The target is a DUF866-domain-containing protein from the leotiomyceta fungi.

Target sequence: MLALTLTAELNGVTDLAPIDTEDSPFYYTFKVQCTSCREVHPNWVSVSRFEQNEREHSATIKEAPKAYTHSDTPKAQKIIEFDCRGLEFVEFKPDGEWKATGIESNTKFDAIDLTEGDWYDYDEKAGEEVSIQGQKWEIKRS

Its site combines hydrophobic strand residues, including Val32, Val45, Val47 and Leu87, with loops carrying Cys37, Glu39, His41, Trp44, Arg55 and Arg85. The binder is a 76-residue miniprotein with two strands and three helices.

Starting binder sequence: PRARLFFMGGYPVPVENPEELQLLDSYARRLENAETEAQIDAVEEDIRQRYAGDEFMLYSLLDVVEDQKEELRARQ

Here is the predicted structure of the unmutated complex.
């Protein structure tokens, strides 16, 4: 069993999670390495909770993603768990849309793009800038 | 471009386009229906020819082939 974990500094927001529903599925994007020959596949590989391959009835990722919650000191938190034999998942790209909630205002931030580095926005109701900074993605045995 | 995962006997294999998916599906069906090791060896030979020079795909598919040989031997 493998887990995708995030460590990040959240300022003014909490509950950072991918937008991942049956109507709007999230595609978890990985670099993969063959365990037998150690070659890395040249293209990114996408995995969805909802779009199962036609040959198998079970998903690689079975449970909904967990939200990354704000803390005073950034801690590693598990986002998803998955299992695949024969491949190593060696890198994650946070491609797709993310959501978060303003800590004080409960303002909903949608369409967050984490692929360009740090994310900044303004919480109109709280009257303050918000951000997601220093993101670090890791794939670990759980 | 992004690949998707196609599962063959529980092994995930990247697939990039519908033509490759049809080919992999054909291999999967031949392996599932094999009653002899010679039938599995024929699939292995086709895989080795088609994926010569693509070590990732070759060895990923050879893992499936070996698993199917083991399953066949266990039934006999």
């Amino acid at each position: 069993m493998l887990a995708l974990t995030l460590t990040a500094e959240l300022n003014g927001v909490t509950d950072l999670a991918p937008i991942d529903t049956e109507d709007s599925p999230f595609y978890y994007t990985f670099k993969v390495q063959c365990t037998s020959c150690r070659e890395v596949h040249p293209n990114w590989v996408s995995v969805s909770r909802f779009e199962q391959n036609e040959r198998e009835h079970s998903a690689t990722i079975k449970e909904a993603p967990k939200a990354y919650t704000h803390s005073d000191t950034p801690k590693a938190q598990k986002i998803i768990e998955f299992d695949c034999r024969g491949l190593e998942f060696v890198e994650f790209k946070p491609d797709g849309e993310w959501k978060a909630t303003g800590i004080e205002s409960n303002t909903k931030f949608d369409a967050i793009d984490l692929t360009e580095g740090d994310w900044y926005d303004y919480d109109e109701k709280a009257g303050e800038e918000v951000s997601i900074q220093g993101q670090k993605w890791e794939i670990k045995r759980s | 471009p992004r690949a998707r995962l196609f599962f063959m006997g529980g092994y995930p294999v990247p697939v990039e386009n519908p033509e490759e998916l049809q080919l992999l599906d054909s291999y999967a069906r031949r392996l599932e229906n094999a009653e002899t090791e010679a039938q599995i060896d024929a699939v292995e030979e086709d895989i080795r020819q088609r994926y010569a020079g693509d070590e990732f795909m070759l060895y990923s598919l050879l893992d499936v082939v070996e698993d199917q040989k083991e399953e066949l031997r266990a039934r006999q």

All structures and binding effects described here are computed, and none is measured. Mutations are always in the binder and are made on the working design, the best-scoring sequence so far.

## Design 1

Q: What happens with proline in place of Arg2 and lysine in place of Glu55?

A: The design scores far above the start. In the binder's opening loop, Arg2 lies against target Thr29 and Trp44 and pairs with Asp95, but sits near the positive Lys93. Pro2 keeps only the Trp44 contact. On the third helix, Lys55 rests against target Cys37 and Glu39, replacing a like-charge pairing with a complementary one. Binder Pro1 and Tyr11 also gain hydrogen bonds, to target Asn43 and Arg85 respectively. Relief of repulsion plausibly helps at both mutated positions, and both mutations are carried forward.

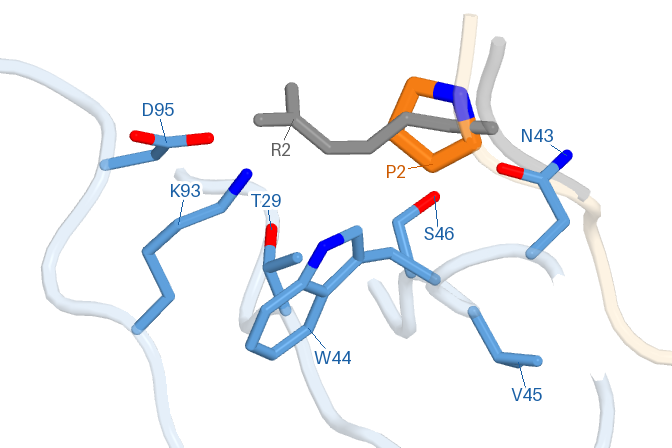
Proline (orange) in place of Arg2 (gray), with target residues including Trp44, Lys93 and Asp95 in blue. These views use one predicted model apiece and draw its polar contacts as dashes; some don't hold up in repeat predictions, and the text doesn't count them.

## Design 2

Q: How does the binder fare with glutamine in place of Pro2 and glutamate in place of Tyr11?

A: Predicted binding is weaker. Gln2 touches target Trp44 and Ser46, but on the second strand Glu11 hardly reaches target Arg85 and Gly86, losing the tyrosine's packing and hydrogen bond. Contacts with target Asn43, Val45 and Val47 also disappear. An acid near an arginine does not guarantee a salt bridge.

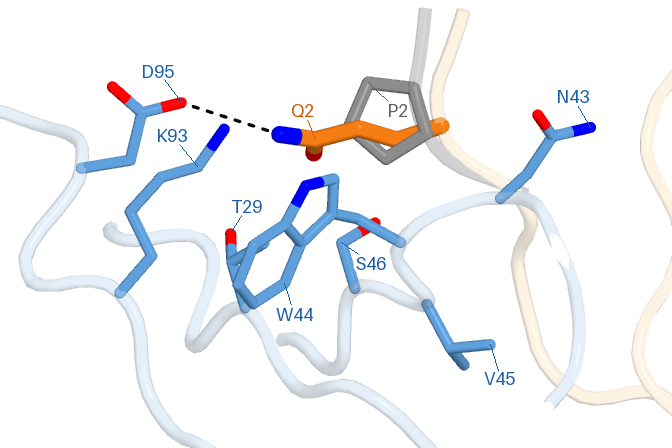
Glutamine in place of Pro2, near target Trp44 and Ser46.

## Design 3

Q: What follows from glutamate in place of Pro2 and arginine in place of Phe6?

A: This is a far poorer predicted binder than the working design. Glu2 pairs with target Lys93 but approaches the negative Asp95. On the first strand, Phe6 lies against target Arg55, whereas Arg6 only brushes Glu51 and Asn53. Binder Asp25 also loses its salt bridge to Arg55, so an added positive charge may disturb this patch.

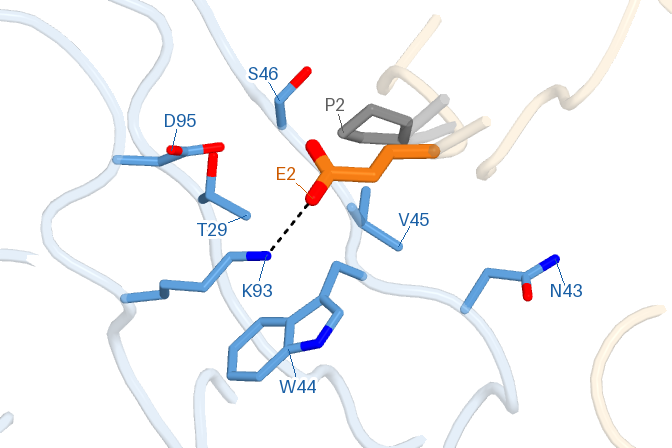
Glutamate in place of Pro2, near target Trp44, Lys93 and Asp95.

## Design 4

Q: What is the effect of serine in place of Arg4 and alanine in place of Pro12?

A: The design is predicted to bind better. Ser4, on the first strand, gives up the arginine's contact with target Tyr27 and salt bridge to Glu51. Ala12, on the second, keeps the proline's contact with target Leu87 and forms a backbone hydrogen bond with Arg85. Alanine has the amide hydrogen that proline lacks, which may favor this pairing. Both mutations join the working design.

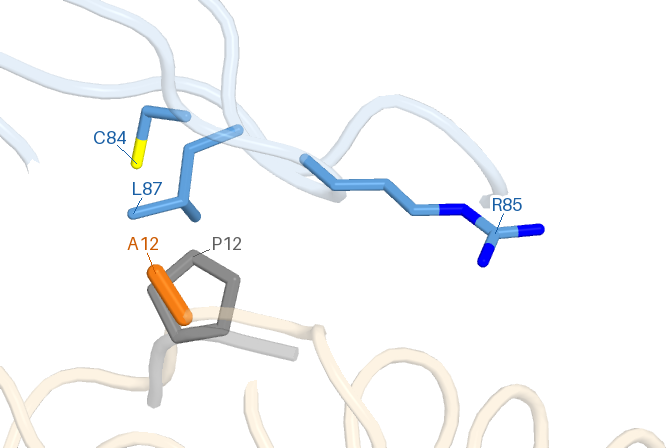
Alanine in place of Pro12, with target Cys84, Arg85 and Leu87.

## Design 5

Q: What about leucine in place of Ala28 and glutamate in place of Lys55?

A: The result scores far below the working design. On the first helix, Leu28 settles against target Arg55, which alanine scarcely reaches. Binder Glu55 still touches target Cys37 and Glu39, but puts two acids side by side. Repulsion is a likely cost, although the leucine may contribute too, and binder Pro14 loses contact with target Val45.

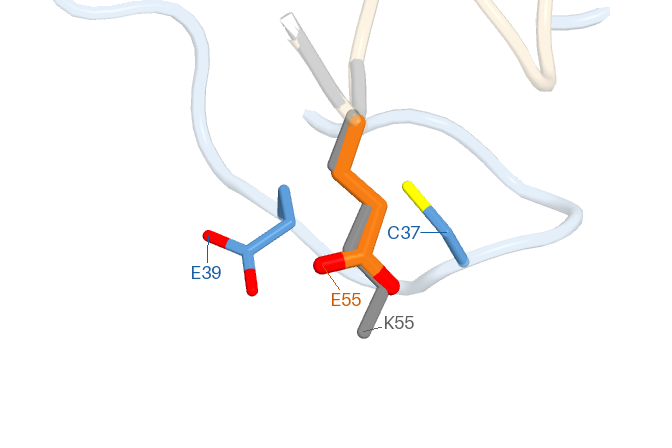
Glutamate in place of Lys55, beside target Cys37 and Glu39.

## Design 6

Q: How does leucine in place of Ala12, with tyrosine in place of Phe56, compare?

A: Predicted binding is about the same, and neither mutation is kept. Leu12 preserves the backbone bond to target Arg85 and adds contacts with Thr60 and Cys84. On the third helix, Tyr56 covers most of phenylalanine's patch, target Val32 to Cys34 and Glu39 to His41, but loses Leu87. The changes may each be tolerated, or may offset one another.

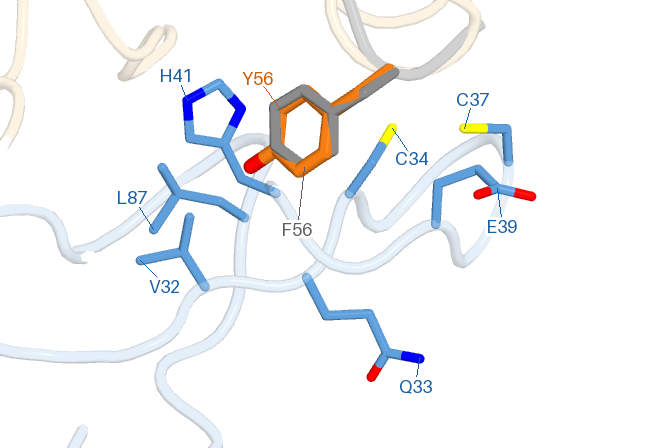
Tyrosine in place of Phe56, among target Val32, Cys34, His41 and Leu87.

## Design 7

Q: What happens with methionine in place of Pro2 and tyrosine in place of Leu5?

A: The design is far inferior by the score, and no reliable bound arrangement emerges. In the working design, Pro2 touches target Trp44, and Leu5 on the first strand nestles against target Val45 and Val47. A larger ring with a polar tip may not fit there, though the methionine's share is unknown.

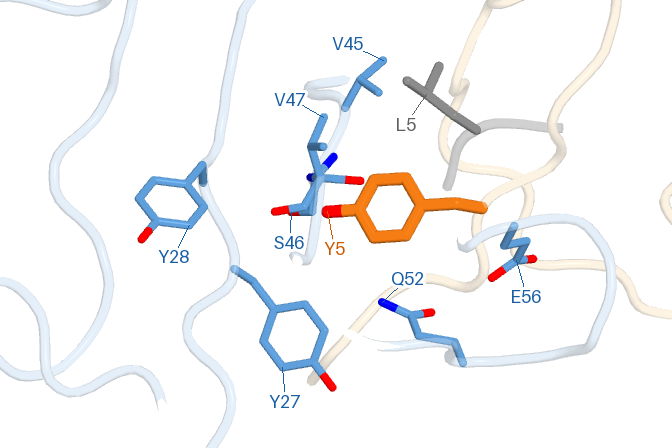
Tyrosine in place of Leu5, overlaid on the working design's pose near target Val45 and Val47.

## Design 8

Q: What comes of glutamine in place of Ser60 and glutamate in place of Asp63?

A: It is predicted to bind worse. Both positions lie on the third helix. Gln60 makes fuller contact with target Cys34 than serine does, and Glu63 keeps the hydrogen bond to target Ser36 while adding packing there. These contacts do not explain the decline.

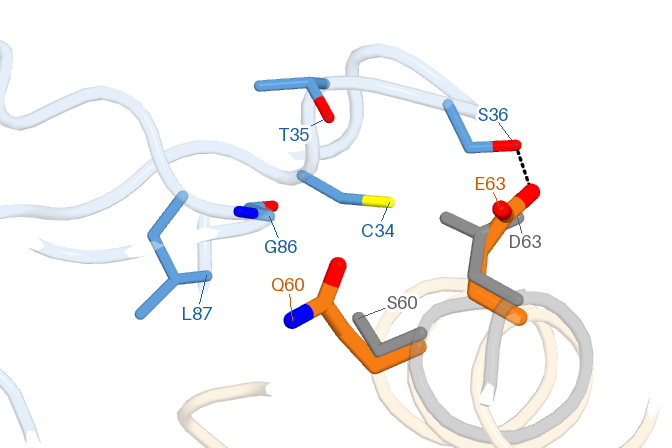
Glutamine in place of Ser60 and glutamate in place of Asp63, near target Cys34, Thr35 and Ser36.

## Design 9

Q: How does the binder fare with glutamine in place of Ala3 and glutamate in place of Lys55?

A: It scores below the working design. Gln3 retains the first strand's backbone bonds to target Trp44 and Ser46. Its side chain bonds to target His41 and Asn43, but binder Glu16 loses its bonds to those same partners. With hydrogen bonds merely exchanged, the renewed repulsion between Glu55 and target Glu39 may tip the balance.

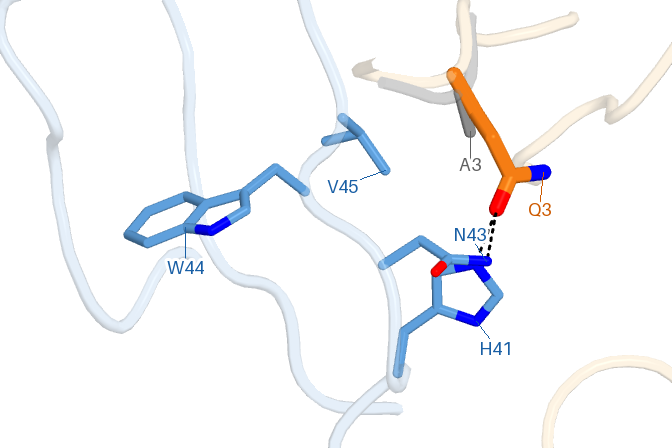
Glutamine in place of Ala3, near target His41, Asn43 and Trp44.

## Design 10

Q: What is the effect of valine in place of Phe7 and asparagine in place of Glu32?

A: The score is roughly level, so the working design stands. Val7, on the first strand, loses the ring's packing against target Ser58. Asn32, on the first helix, gives up a salt bridge to target Arg55. Neither interaction appears essential, perhaps because binder Phe6 and Asp25 also engage that arginine.

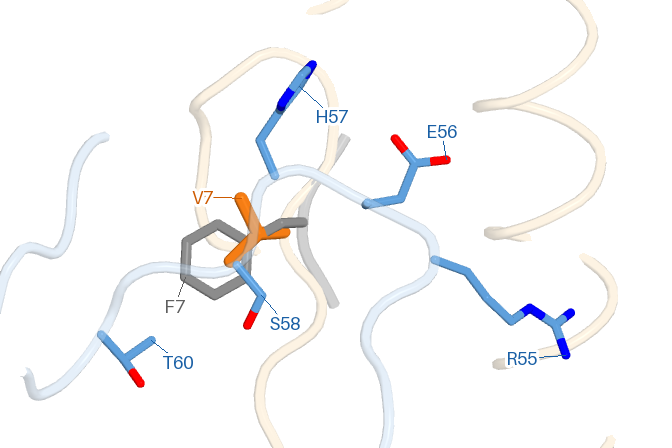
Valine in place of Phe7, near target Glu56, Ser58 and Thr60.

## Design 11

Q: What follows from isoleucine in place of Leu5 and asparagine in place of Phe56?

A: Predicted binding is far weaker, and the binder cannot be placed with confidence. Both original residues cover hydrophobic target surface: Leu5 at Val45 and Val47, Phe56 at Val32, Cys34 and Leu87. Small, polar asparagine probably cannot replace the ring, and isoleucine's branching near the backbone may add a cost.

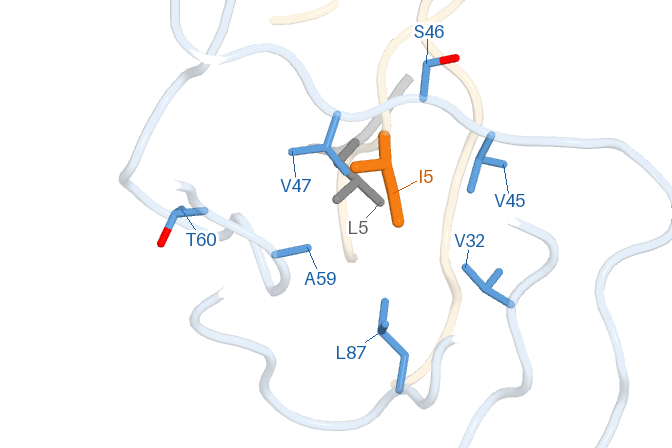
Isoleucine in place of Leu5, with target Val32, Val45, Val47 and Leu87.

## Design 12

Q: What about asparagine in place of Pro1 and glutamate in place of Lys55?

A: This is a poorer predicted binder. Asn1 loses the backbone hydrogen bond that Pro1 makes to target Asn43, and Glu55 again faces target Glu39. Every design that restores this glutamate falls behind, each with a different companion mutation, which strengthens the case for charge repulsion.

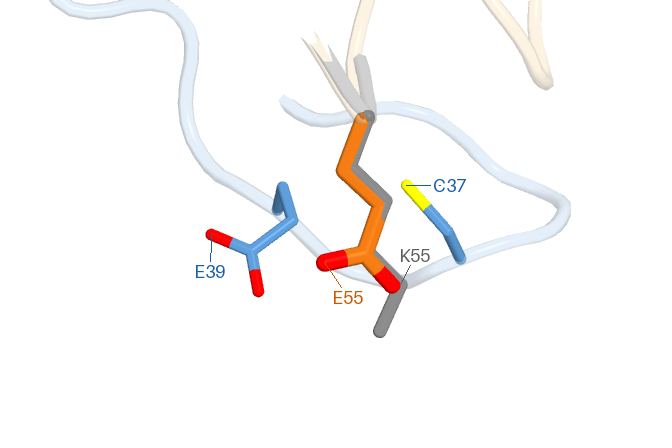
Glutamate in place of Lys55, with target Cys37 and Glu39.

## Design 13

Q: What happens with asparagine in place of both Phe56 and Tyr59?

A: The design scores far below the working design and has no dependable pose. The third helix loses both the ring that spans the patch around target Val32 and His41 and the ring that rests on target Cys37. As in design 11, removing binder Phe56 is a likely cause.

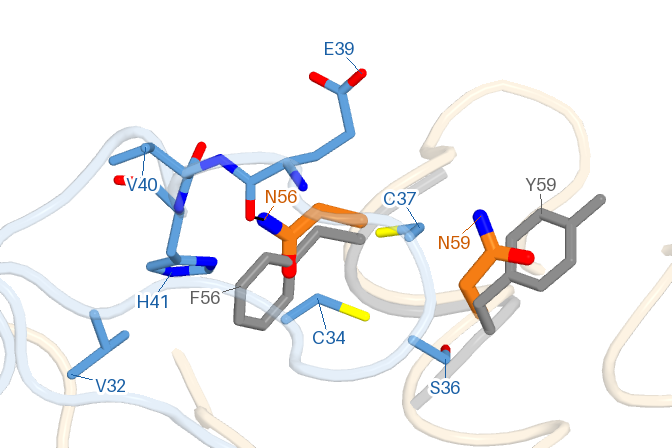
Asparagine in place of Phe56 and Tyr59, near target Val32, Cys34, Cys37 and His41.

## Design 14

Q: How does valine in place of Pro14, with glutamate in place of Asp63, compare?

A: Predicted binding is stronger. Val14, on the second strand, touches target His41 and Val45 as proline does, and binder Glu16 gains packing against His41. Glu63 leans on target Ser36 and bonds to Thr35, whereas aspartate bonds to Ser36. Valine suits a strand better than proline, and Glu63 also appears in the lower-scoring design 8, so valine may matter more, though neither is tested alone. Both enter the working design.

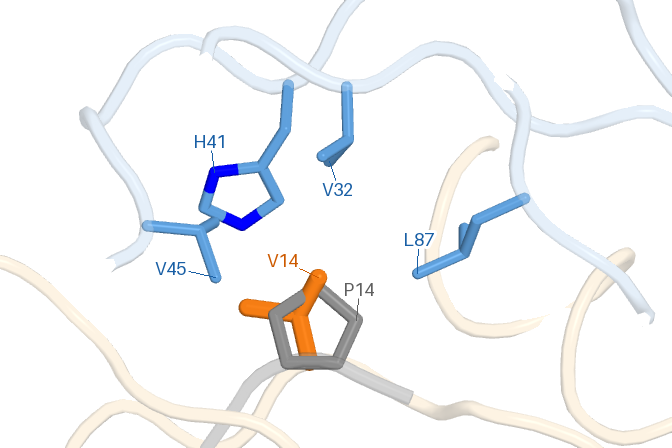
Valine in place of Pro14, among target Val32, His41, Val45 and Leu87.

## Design 15

Q: What comes of tyrosine in place of Glu16 and leucine in place of Tyr59?

A: By the score, the design is far inferior. In the loop after the second strand, Tyr16 keeps glutamate's interactions with target His41 but loses the bond to Asn43. Leu59 still touches target Cys37. Binder Lys55 and Phe56 slip away from target Cys37 and Val32 respectively, while Glu63 gains a bond to target Ser36. These modest shifts only partly explain so large a drop.

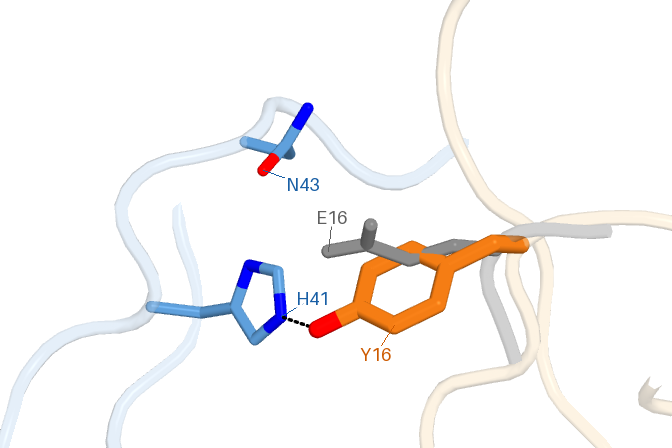
Tyrosine in place of Glu16, beside target His41 and Asn43.

## Design 16

Q: What is the effect of glycine in place of Ala3 and phenylalanine in place of Arg29?

A: Predicted binding hardly changes, and the mutations are not kept. Gly3 preserves the bonds to target Trp44 and Ser46, which need only a backbone. On the first helix, Phe29 removes a positive charge near target Arg55 but makes little contact itself. That repulsion may be minor, or its relief may be offset by glycine's flexibility.

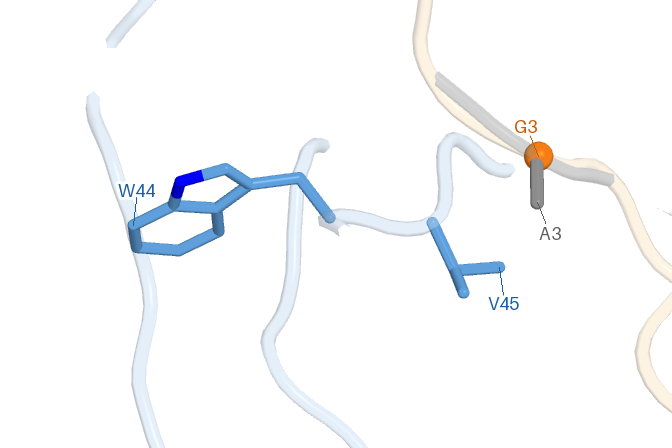
Glycine in place of Ala3, beside target Trp44 and Val45.

## Design 17

Q: How does the binder fare with glutamate in place of Ala3 and aspartate in place of Phe56?

A: It is predicted to bind far worse, with no trustworthy pose to inspect. In the working design's arrangement, Asp56 would put a charge on a largely hydrophobic patch, close to the negative target Glu39. That seems the likelier problem, although Glu3 could also upset the strand pairing with target Trp44 and Ser46.

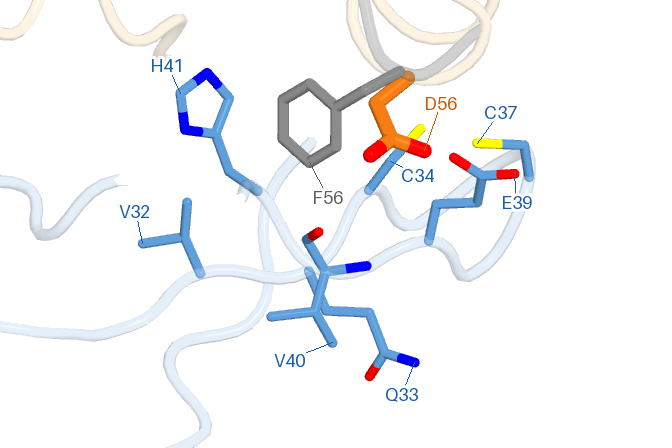
Aspartate in place of Phe56, overlaid on the working design's pose near target Val32, Glu39 and His41.

## Design 18

Q: What follows from arginine in place of Met8 and asparagine in place of Val14?

A: Predicted binding is much weaker, and the binder's placement is uncertain. In the working design, Met8 on the first strand only grazes target Glu56, while Val14 sits against target His41 and Val45. Burying a polar amide there is plausibly costly, but an effect of the arginine cannot be excluded.

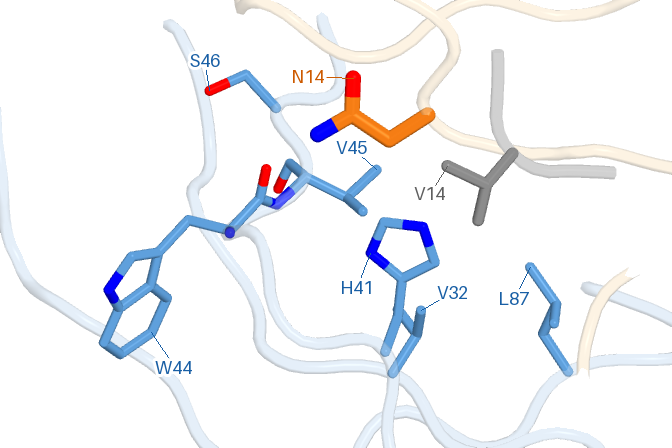
Asparagine in place of Val14, overlaid on the working design's pose near target His41 and Val45.

## Design 19

Q: What happens with glutamate in place of Gln39 and serine in place of Tyr59?

A: The design scores about the same as the working design, which is retained. Binder position 39, on the second helix, makes no lasting target contact either way. Ser59 still touches target Cys37, so a ring seems unnecessary there. Binder Leu5 gains contact with target Phe89, while Phe56 loses target Val32 and Asp67 loses its salt bridge to target Arg85. This tolerance points toward Tyr16 as the larger cost in design 15, although leucine and serine may behave differently.

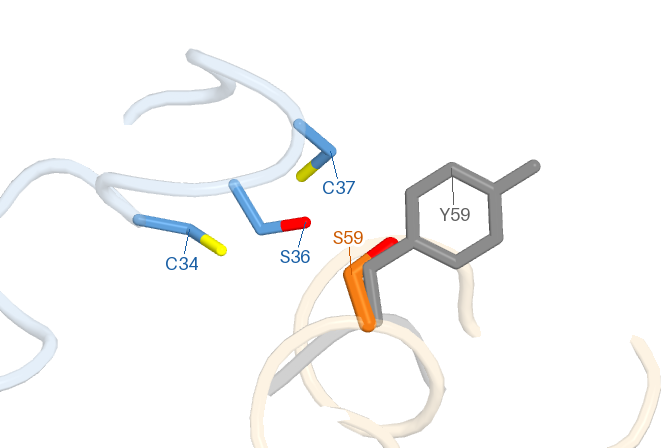
Serine in place of Tyr59, near target Cys34, Ser36 and Cys37.

## What the predictions favor

Design 14 is the best overall and scores far above the start, with a confidently predicted interface. It carries the new residues Pro2, Ser4, Ala12, Val14, Lys55 and Glu63.

Final binder sequence: PPASLFFMGGYAVVVENPEELQLLDSYARRLENAETEAQIDAVEEDIRQRYAGDKFMLYSLLEVVEDQKEELRARQ

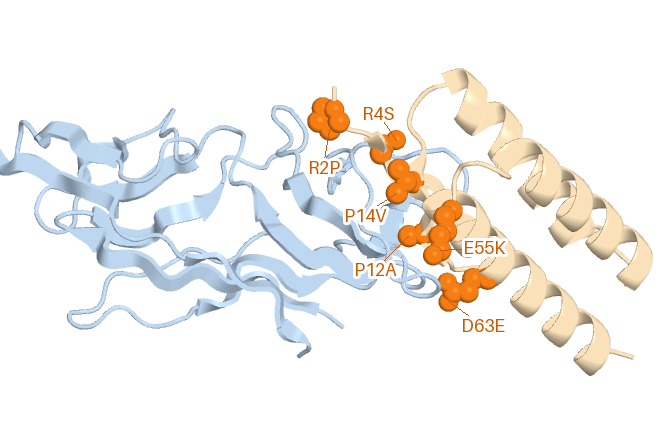
The final complex, with the target in pale blue, the binder in pale orange and the side chains that differ from the start as orange spheres.

Because the mutations come in pairs, preferences at single positions are inferences. The predictions favor a hydrophobic center: an aromatic ring at binder position 56 over target Val32, Cys34 and His41, leucine at 5 against target Val45 and Val47, and valine at 14 against target His41 and Val45. They also favor backbone pairing, from binder position 3 to target Trp44 and Ser46 and from a non-proline residue at 12 to target Arg85.

Around that center, the favored binder has Pro2 on target Trp44, Phe6 on target Arg55, Tyr11 on target Arg85, Glu16 bonded to target His41 and Asn43, and Lys55 in a salt bridge with target Glu39. Binder positions 7, 29, 32, 39 and 59 appear more forgiving. The predictions argue against an acid at binder position 55, small polar or charged residues at 56, a polar residue at 14, and bulky rings at 5 or 16.